The starting design is a 122-residue nanobody set against a largely helical face of a DUF305 domain-containing protein from Pseudomonadota.

Target sequence: MRKLPFFPLLMLMIPLLAGAADTHHEMAGMNEENNSGTLSAASKAYLDSMKNMHQQMDAGVRADDPDVAFAQGMIPHHEGAIHMAEVELKYGKDPAMRKLAENVISAQKAEIATMQQWLAAHGQKK

Starting nanobody: QVQLQESGGGLVQAGGSLRLSCAASGNIFSNAIMGWYRQAPGKERELVAGILIYGITIYADSVKGRFTISRDNAKNTVYLQMNSLKPEDTAVYYCAVIKPGYGSSYKVTTYWGQGTQVTVSS

Predicted complex (target, then binder):
């Protein structure tokens, strides 16, 4: 009895023979300002929602106490996720995705409230 | 060194409004979690409203739609606008700033204000 061999996916490479006729497109594609100018308003807003999130998460998780590190890392994570969900509610049109974004906001605000109250009670008082 | 000073508490009739202010000394508003907490007699201190580093606001269910937290970074001040006040809102209100802890440093540091009394009469 023989095992079936691999079915290699032989995809036809669709050569992009746009070369000779579209030299202007190549030059335009190399311009950083043109690339920045081609992003949708929604895409720019999503990128802004992620601003500094990684720095705050990195700072937060460095605590020696693993429970503190969890709360300190997850609060900035959730803030970024809520901002992204708000972008969906501003620009998005699909009812299912908009409903999902509403649920994200509600659930993660409740989780942040729990973590913020816990941190306040477990921080050293000054 | 961080110091927090609350103001704007007092006695108010049910249905009335108050605006609390919390002025912070020091450069703490960037990368800090801020909030208003309250403690009624015989109860634990509870979060009322929070404002996060990038402007997301959170509220306790009991105050949603009535209270609004905001901040003015240029003045190092956080505010709590309290509308439609109820007798059950009576408490000492505390401003707090949570500063993250690092590595071998200590637990997260929470800076508390002295508190301001809010009393809502029926």

Residues are numbered sequentially along each chain, not by an antibody scheme. Every structure and outcome here is a computed prediction, untested at the bench.

The nanobody's CDR2 loop gathers around target E79, hydrogen-bonding to it through the loop's backbone. CDR1 and the framework meet the helix carrying target Q116, while CDR3 stretches from target R62 and D64 to the target's terminal strand, Q124 to K126. Each candidate is made from, and compared with, the best design so far, called the parent.

The first swap is N31T in CDR1, where the asparagine hydrogen-bonds to target Q56. If it is introduced, binding is predicted to stay about the same, so the parent stands. The threonine finds no lasting partner, which suggests that this hydrogen bond is worth little.

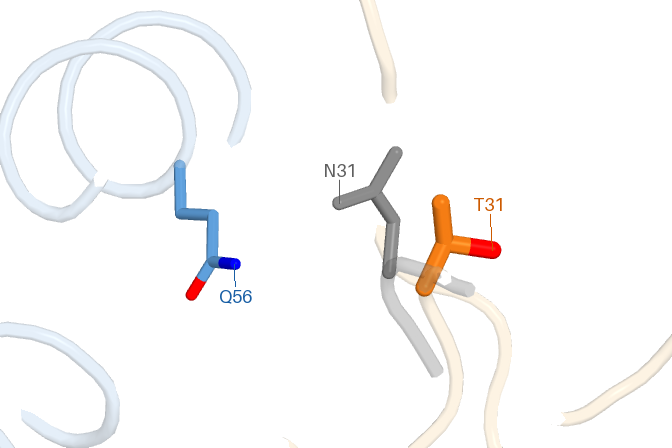
N31T beside target Q56, with the old side chain gray, the new one orange and target residues blue. These views use one predicted model apiece and draw its polar contacts as dashes; the text goes by what most predictions agree on, which may be fewer bonds.

Next come Y54R and I58V in CDR2. The tyrosine rests against target N52 and E79, the isoleucine against target K109, I112 and A113. In terms of predicted binding, the pair is a large improvement and becomes the parent. R54 keeps the backbone bonds to target E79 and H83, forms a salt bridge with target D48 and hydrogen-bonds to the target backbone at D48, S49 and K51. V58 keeps the same neighbours. Arginine's reach is a plausible explanation, though the swaps arrive together and neither can claim the gain.

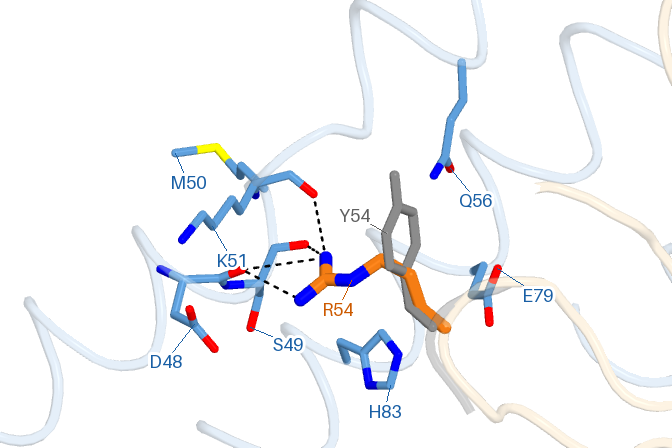
Y54R among target D48, S49, K51, E79 and H83.

G103S changes a CDR3 glycine that has no stable contact in this parent. It probably makes no difference to computed binding and is not kept. The serine is just as unengaged.

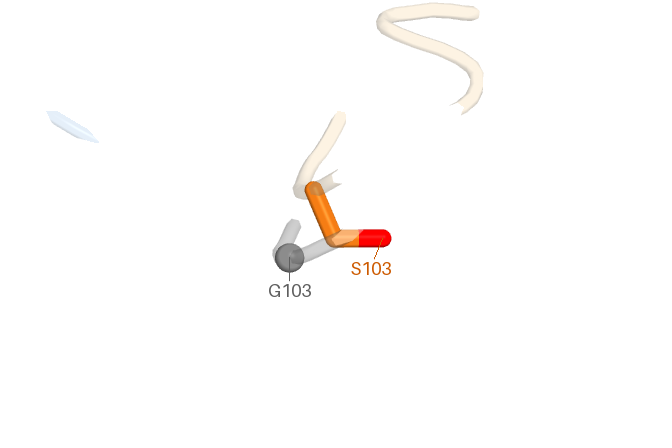
G103S, with no target residue near enough to draw.

Y106Q replaces a CDR3 tyrosine lying against target R62 and A63. This candidate is predicted to bind more tightly than the parent and takes its place. The glutamine itself holds nothing, but binder Y102 settles against target R62, and binder G103 makes backbone hydrogen bonds with target R62 and D64. Removing the ring may let the rest of the loop sit better.

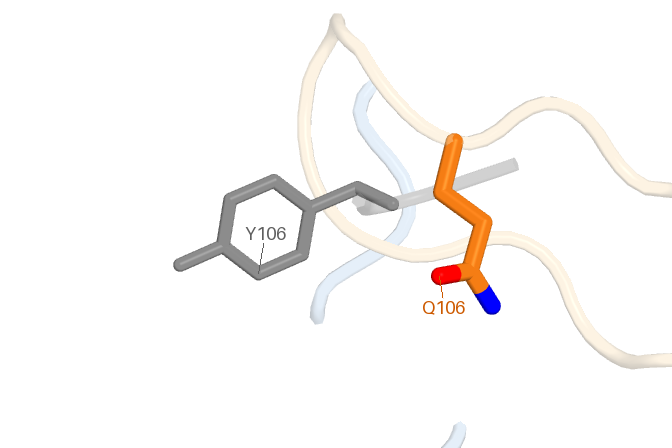
Y106Q, with the old binder laid onto the new pose and no target residue near enough to draw.

G103S returns, now that the glycine bonds to the backbone of target R62 and D64. If serine goes in here, binding is expected to stay about level, and the parent is retained. S103 only grazes that stretch, while binder Y102 shifts onto target A59 and G60, perhaps offsetting the lost bonds.

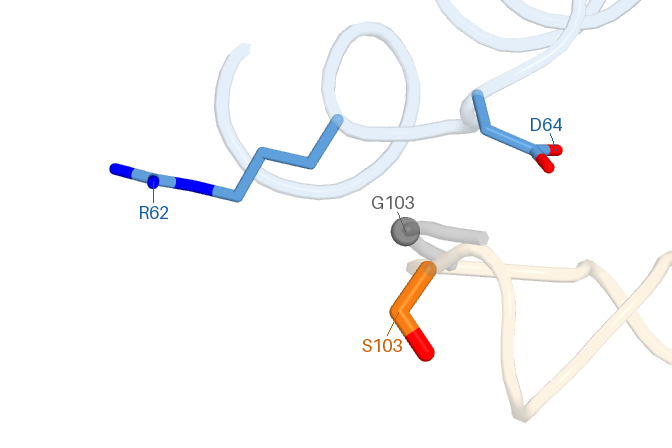
G103S beside target R62 and D64.

V108L and T109K alter the stretch of CDR3 along the target's terminal strand. The valine touches target V68 and pairs backbones with Q124; the threonine touches target Q124 and K126. For modelled binding, this is neither a gain nor a loss, and the candidate is set aside. L108 adds contacts with target L119, H122 and G123, but the new lysine hardly engages and backbone bonds to the strand disappear. Extra packing may balance poorer pairing.

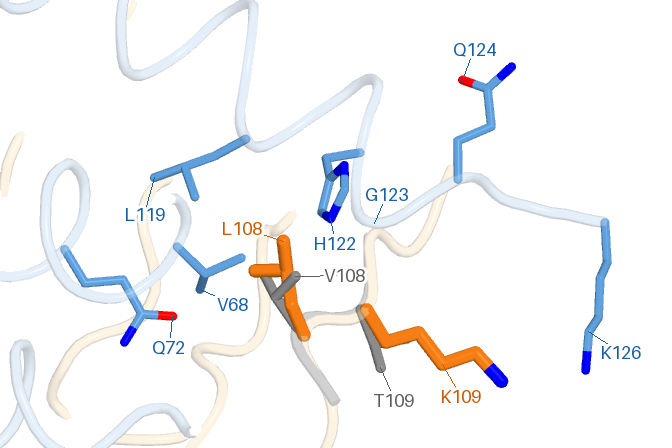
V108L and T109K with target V68, L119, H122, G123, Q124 and K126.

R54N replaces the arginine that, in this parent, reaches the backbone of target S49 and K51. It probably impairs binding, by the prediction, so arginine stays. The asparagine merely leans on target E79, and backbone bonds from binder positions 54 and 56 to that glutamate are lost. A short polar side chain seems less able to seat the loop.

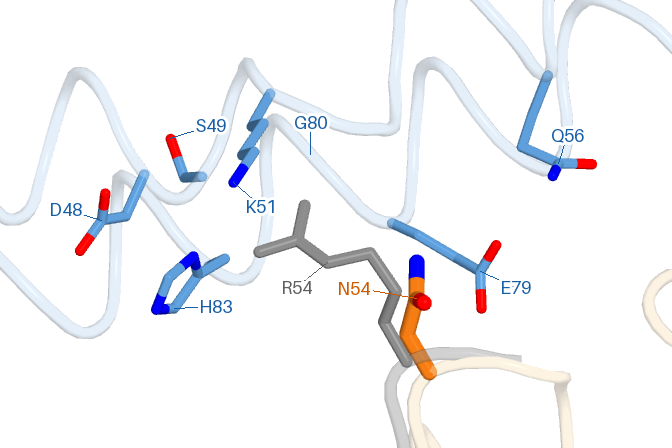
R54N among target S49, K51, E79 and H83.

V58L and Y102D change a valine lying on target K109, I112 and A113 and a tyrosine lying on target R62. This candidate is computed to bind less tightly than the parent and is dropped. L58 loses target A113, and D102 only brushes target A59 and R62, forming no salt bridge. Either the leucine's shape or the missing ring could be responsible.

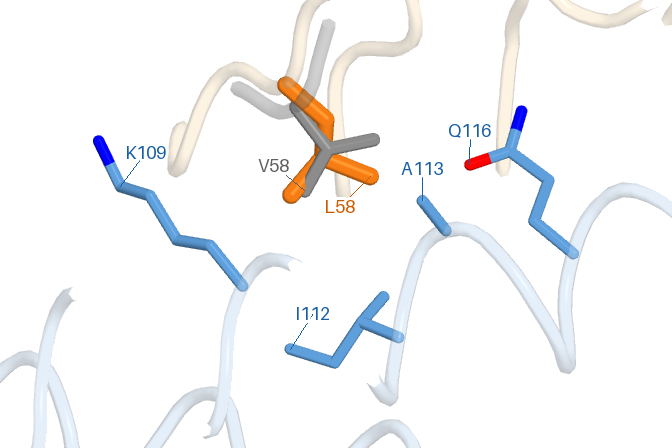
V58L against target K109, I112, A113 and Q116.

Y102S and G103S replace that same tyrosine and the glycine bonded to target R62 and D64. With both introduced, predicted binding stays about the same, and so does the parent. The serines scarcely reach the target, while binder P100 gains contact with target Q72. The ring at binder position 102 thus looks dispensable, at least in this combination.

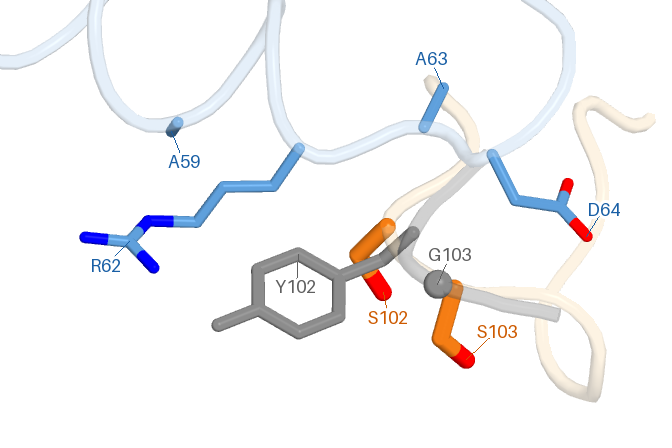
Y102S and G103S near target A59, R62, A63 and D64.

R54Y comes with T110Q. The arginine bonds to target S49 and K51, while the threonine bonds to the backbone of target A120 and pairs with Q124 and K126. In predicted binding, this is a large step backward, and neither swap is kept. Y54 lies against target N52, Q56 and E79, and Q110 trades the strand pairing for a bond to the backbone of target L119. Both ends of the interface change, so both swaps may contribute.

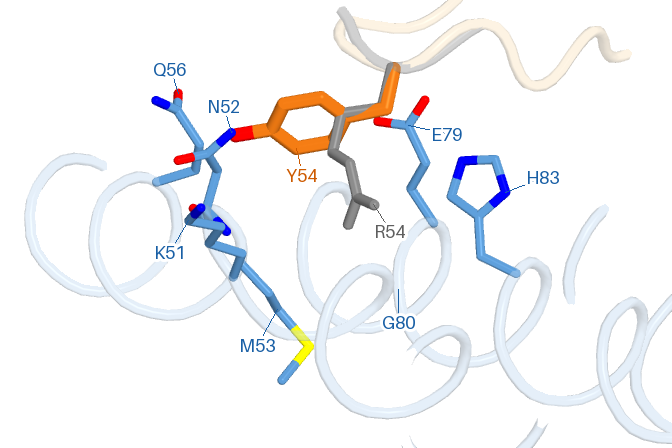
R54Y among target K51, N52, Q56, E79 and H83.

V108L now appears alone, replacing the valine beside target V68. It probably leaves modelled binding unchanged, and valine stays. The leucine keeps the backbone bond with target Q124 and adds target L119 and G123, while binder G103 loses its bond to target D64. There seems to be room for a larger side chain but little reward.

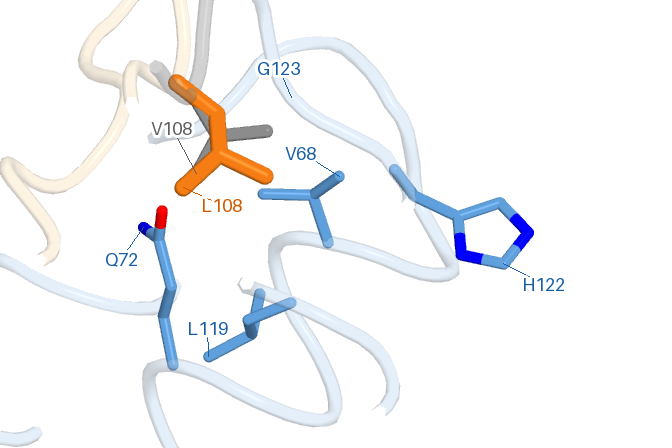
V108L with target V68, Q72, L119, H122 and G123.

I56H replaces a CDR2 isoleucine nestled against target E79, I82 and H83. The variant is expected to bind less tightly than the parent and is discarded. Histidine adds hydrogen bonds to target E79 and E86, yet binder L52 leaves target I75 and binder R54 loses its backbone bond to target H83. New polar bonds must repay the cost of shedding water, and these may not make up for a disturbed hydrophobic fit.

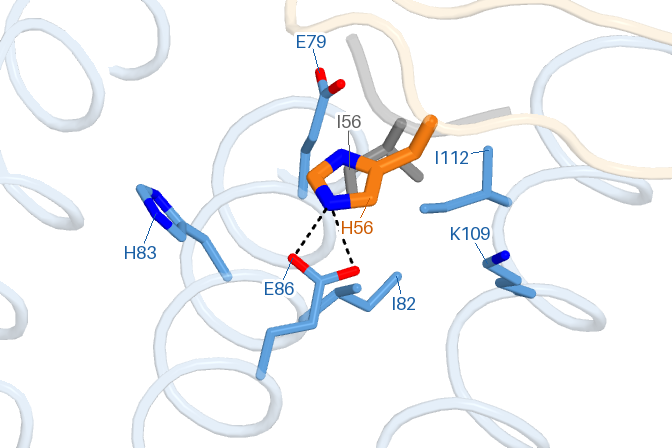
I56H among target E79, I82, H83 and E86.

R54M is paired with G103S, replacing the arginine bonded to target S49 and K51 and the glycine bonded to target R62 and D64. If both are introduced, binding is predicted to improve, and this candidate becomes the parent. M54 tucks against target M53, P76 and E79, preserving the backbone bonds to E79 and H83, while S103 makes only glancing contact. Since G103S alone is neutral on the same parent, methionine is the likelier cause. Like arginine, and unlike tyrosine or asparagine, it is long and flexible, but it finds a nonpolar patch.

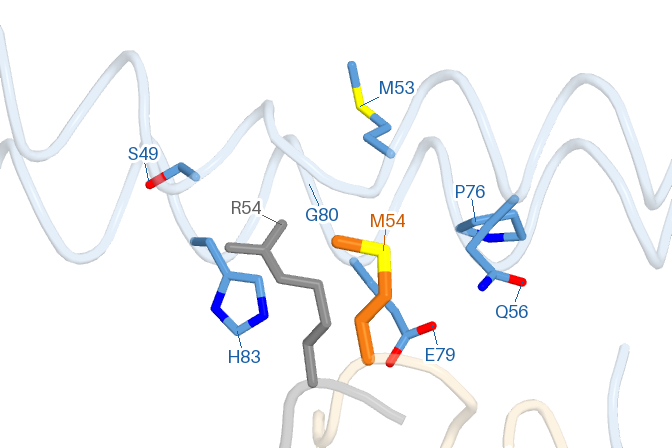
R54M among target S49, M53, P76, E79 and H83.

G55D and V108L change a glycine whose backbone bonds to target E79 and the valine beside target V68. The pair probably impairs binding severely, as computed, and is rejected. No reliable placement of the binder emerges, so there are no new contacts to read. V108L alone is neutral on the previous parent, which points to G55D: aspartate could crowd the turn and bring negative charge next to target E79.

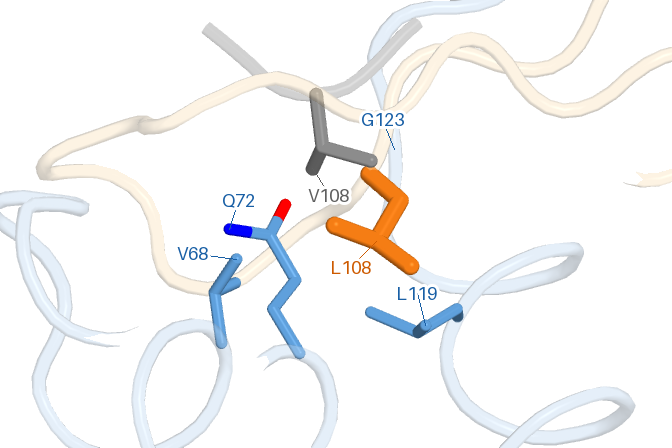
V108L near target V68, Q72, L119 and G123, with the variant laid onto the parent's pose.

L52M and S104D replace a leucine resting on target I75, E79 and I112 and a serine touching target D64. This candidate is predicted to bind less tightly, so the parent stands. M52 keeps those neighbours and adds target Q116. D104 sits close to the likewise negative target D64, which loses its salt bridge with binder K107. Repulsion is a reasonable inference, though neither swap is tested alone.

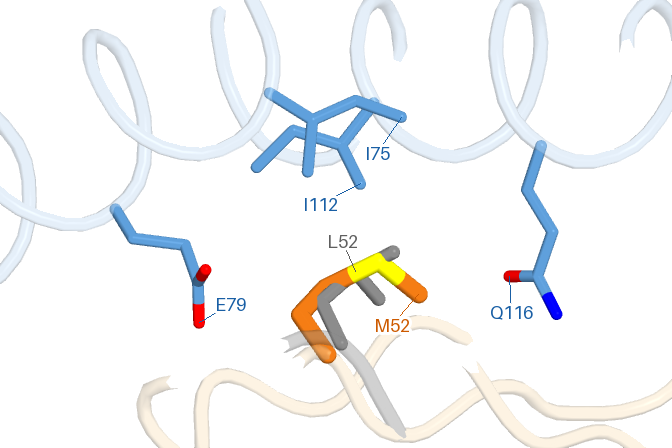
L52M against target I75, E79, I112 and Q116.

The best design overall carries Y54M, I58V, G103S and Y106Q relative to the start. Its interface is confidently modelled, and its predicted binding is far better than the starting design's.

Final nanobody: QVQLQESGGGLVQAGGSLRLSCAASGNIFSNAIMGWYRQAPGKERELVAGILIMGITVYADSVKGRFTISRDNAKNTVYLQMNSLKPEDTAVYYCAVIKPGYSSSQKVTTYWGQGTQVTVSS

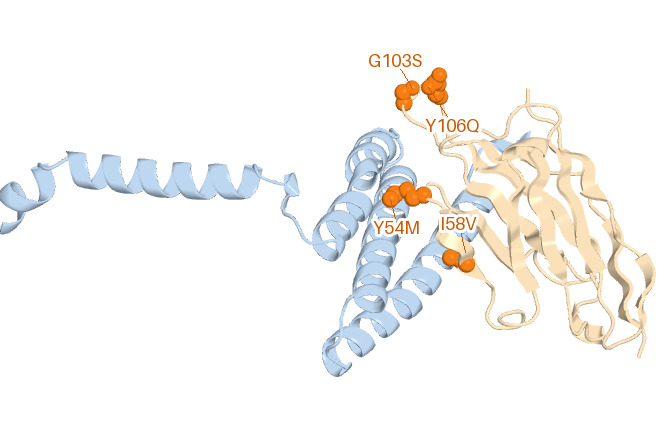
The final complex, with the target pale blue, the binder pale orange and side chains that differ from the start as orange spheres.

For this target, the predictions favor a CDR2 whose backbone, from binder position 53 to 56, stays hydrogen-bonded to target E79. Within that loop they prefer a long, flexible side chain at 54, with methionine apparently ahead of arginine, along with glycine at 55 and isoleucine at 56. Binder L52 and V58 supply aliphatic packing around target I112. Binder Y37 and L47 hold the target's Q116 helix, though neither is varied, and the backbone of binder V108 and T110 pairs with the target's terminal strand.

Elsewhere on the binder, glutamine is favored over tyrosine at 106, and positions 31, 103 and 108 tolerate modest changes. The predictions argue against a short polar residue at 54 or histidine at 56. Less certainly, because those swaps come in pairs, they also discourage tyrosine at 54, disturbing the strand pairing at 110, and placing acidic side chains beside target E79 or D64.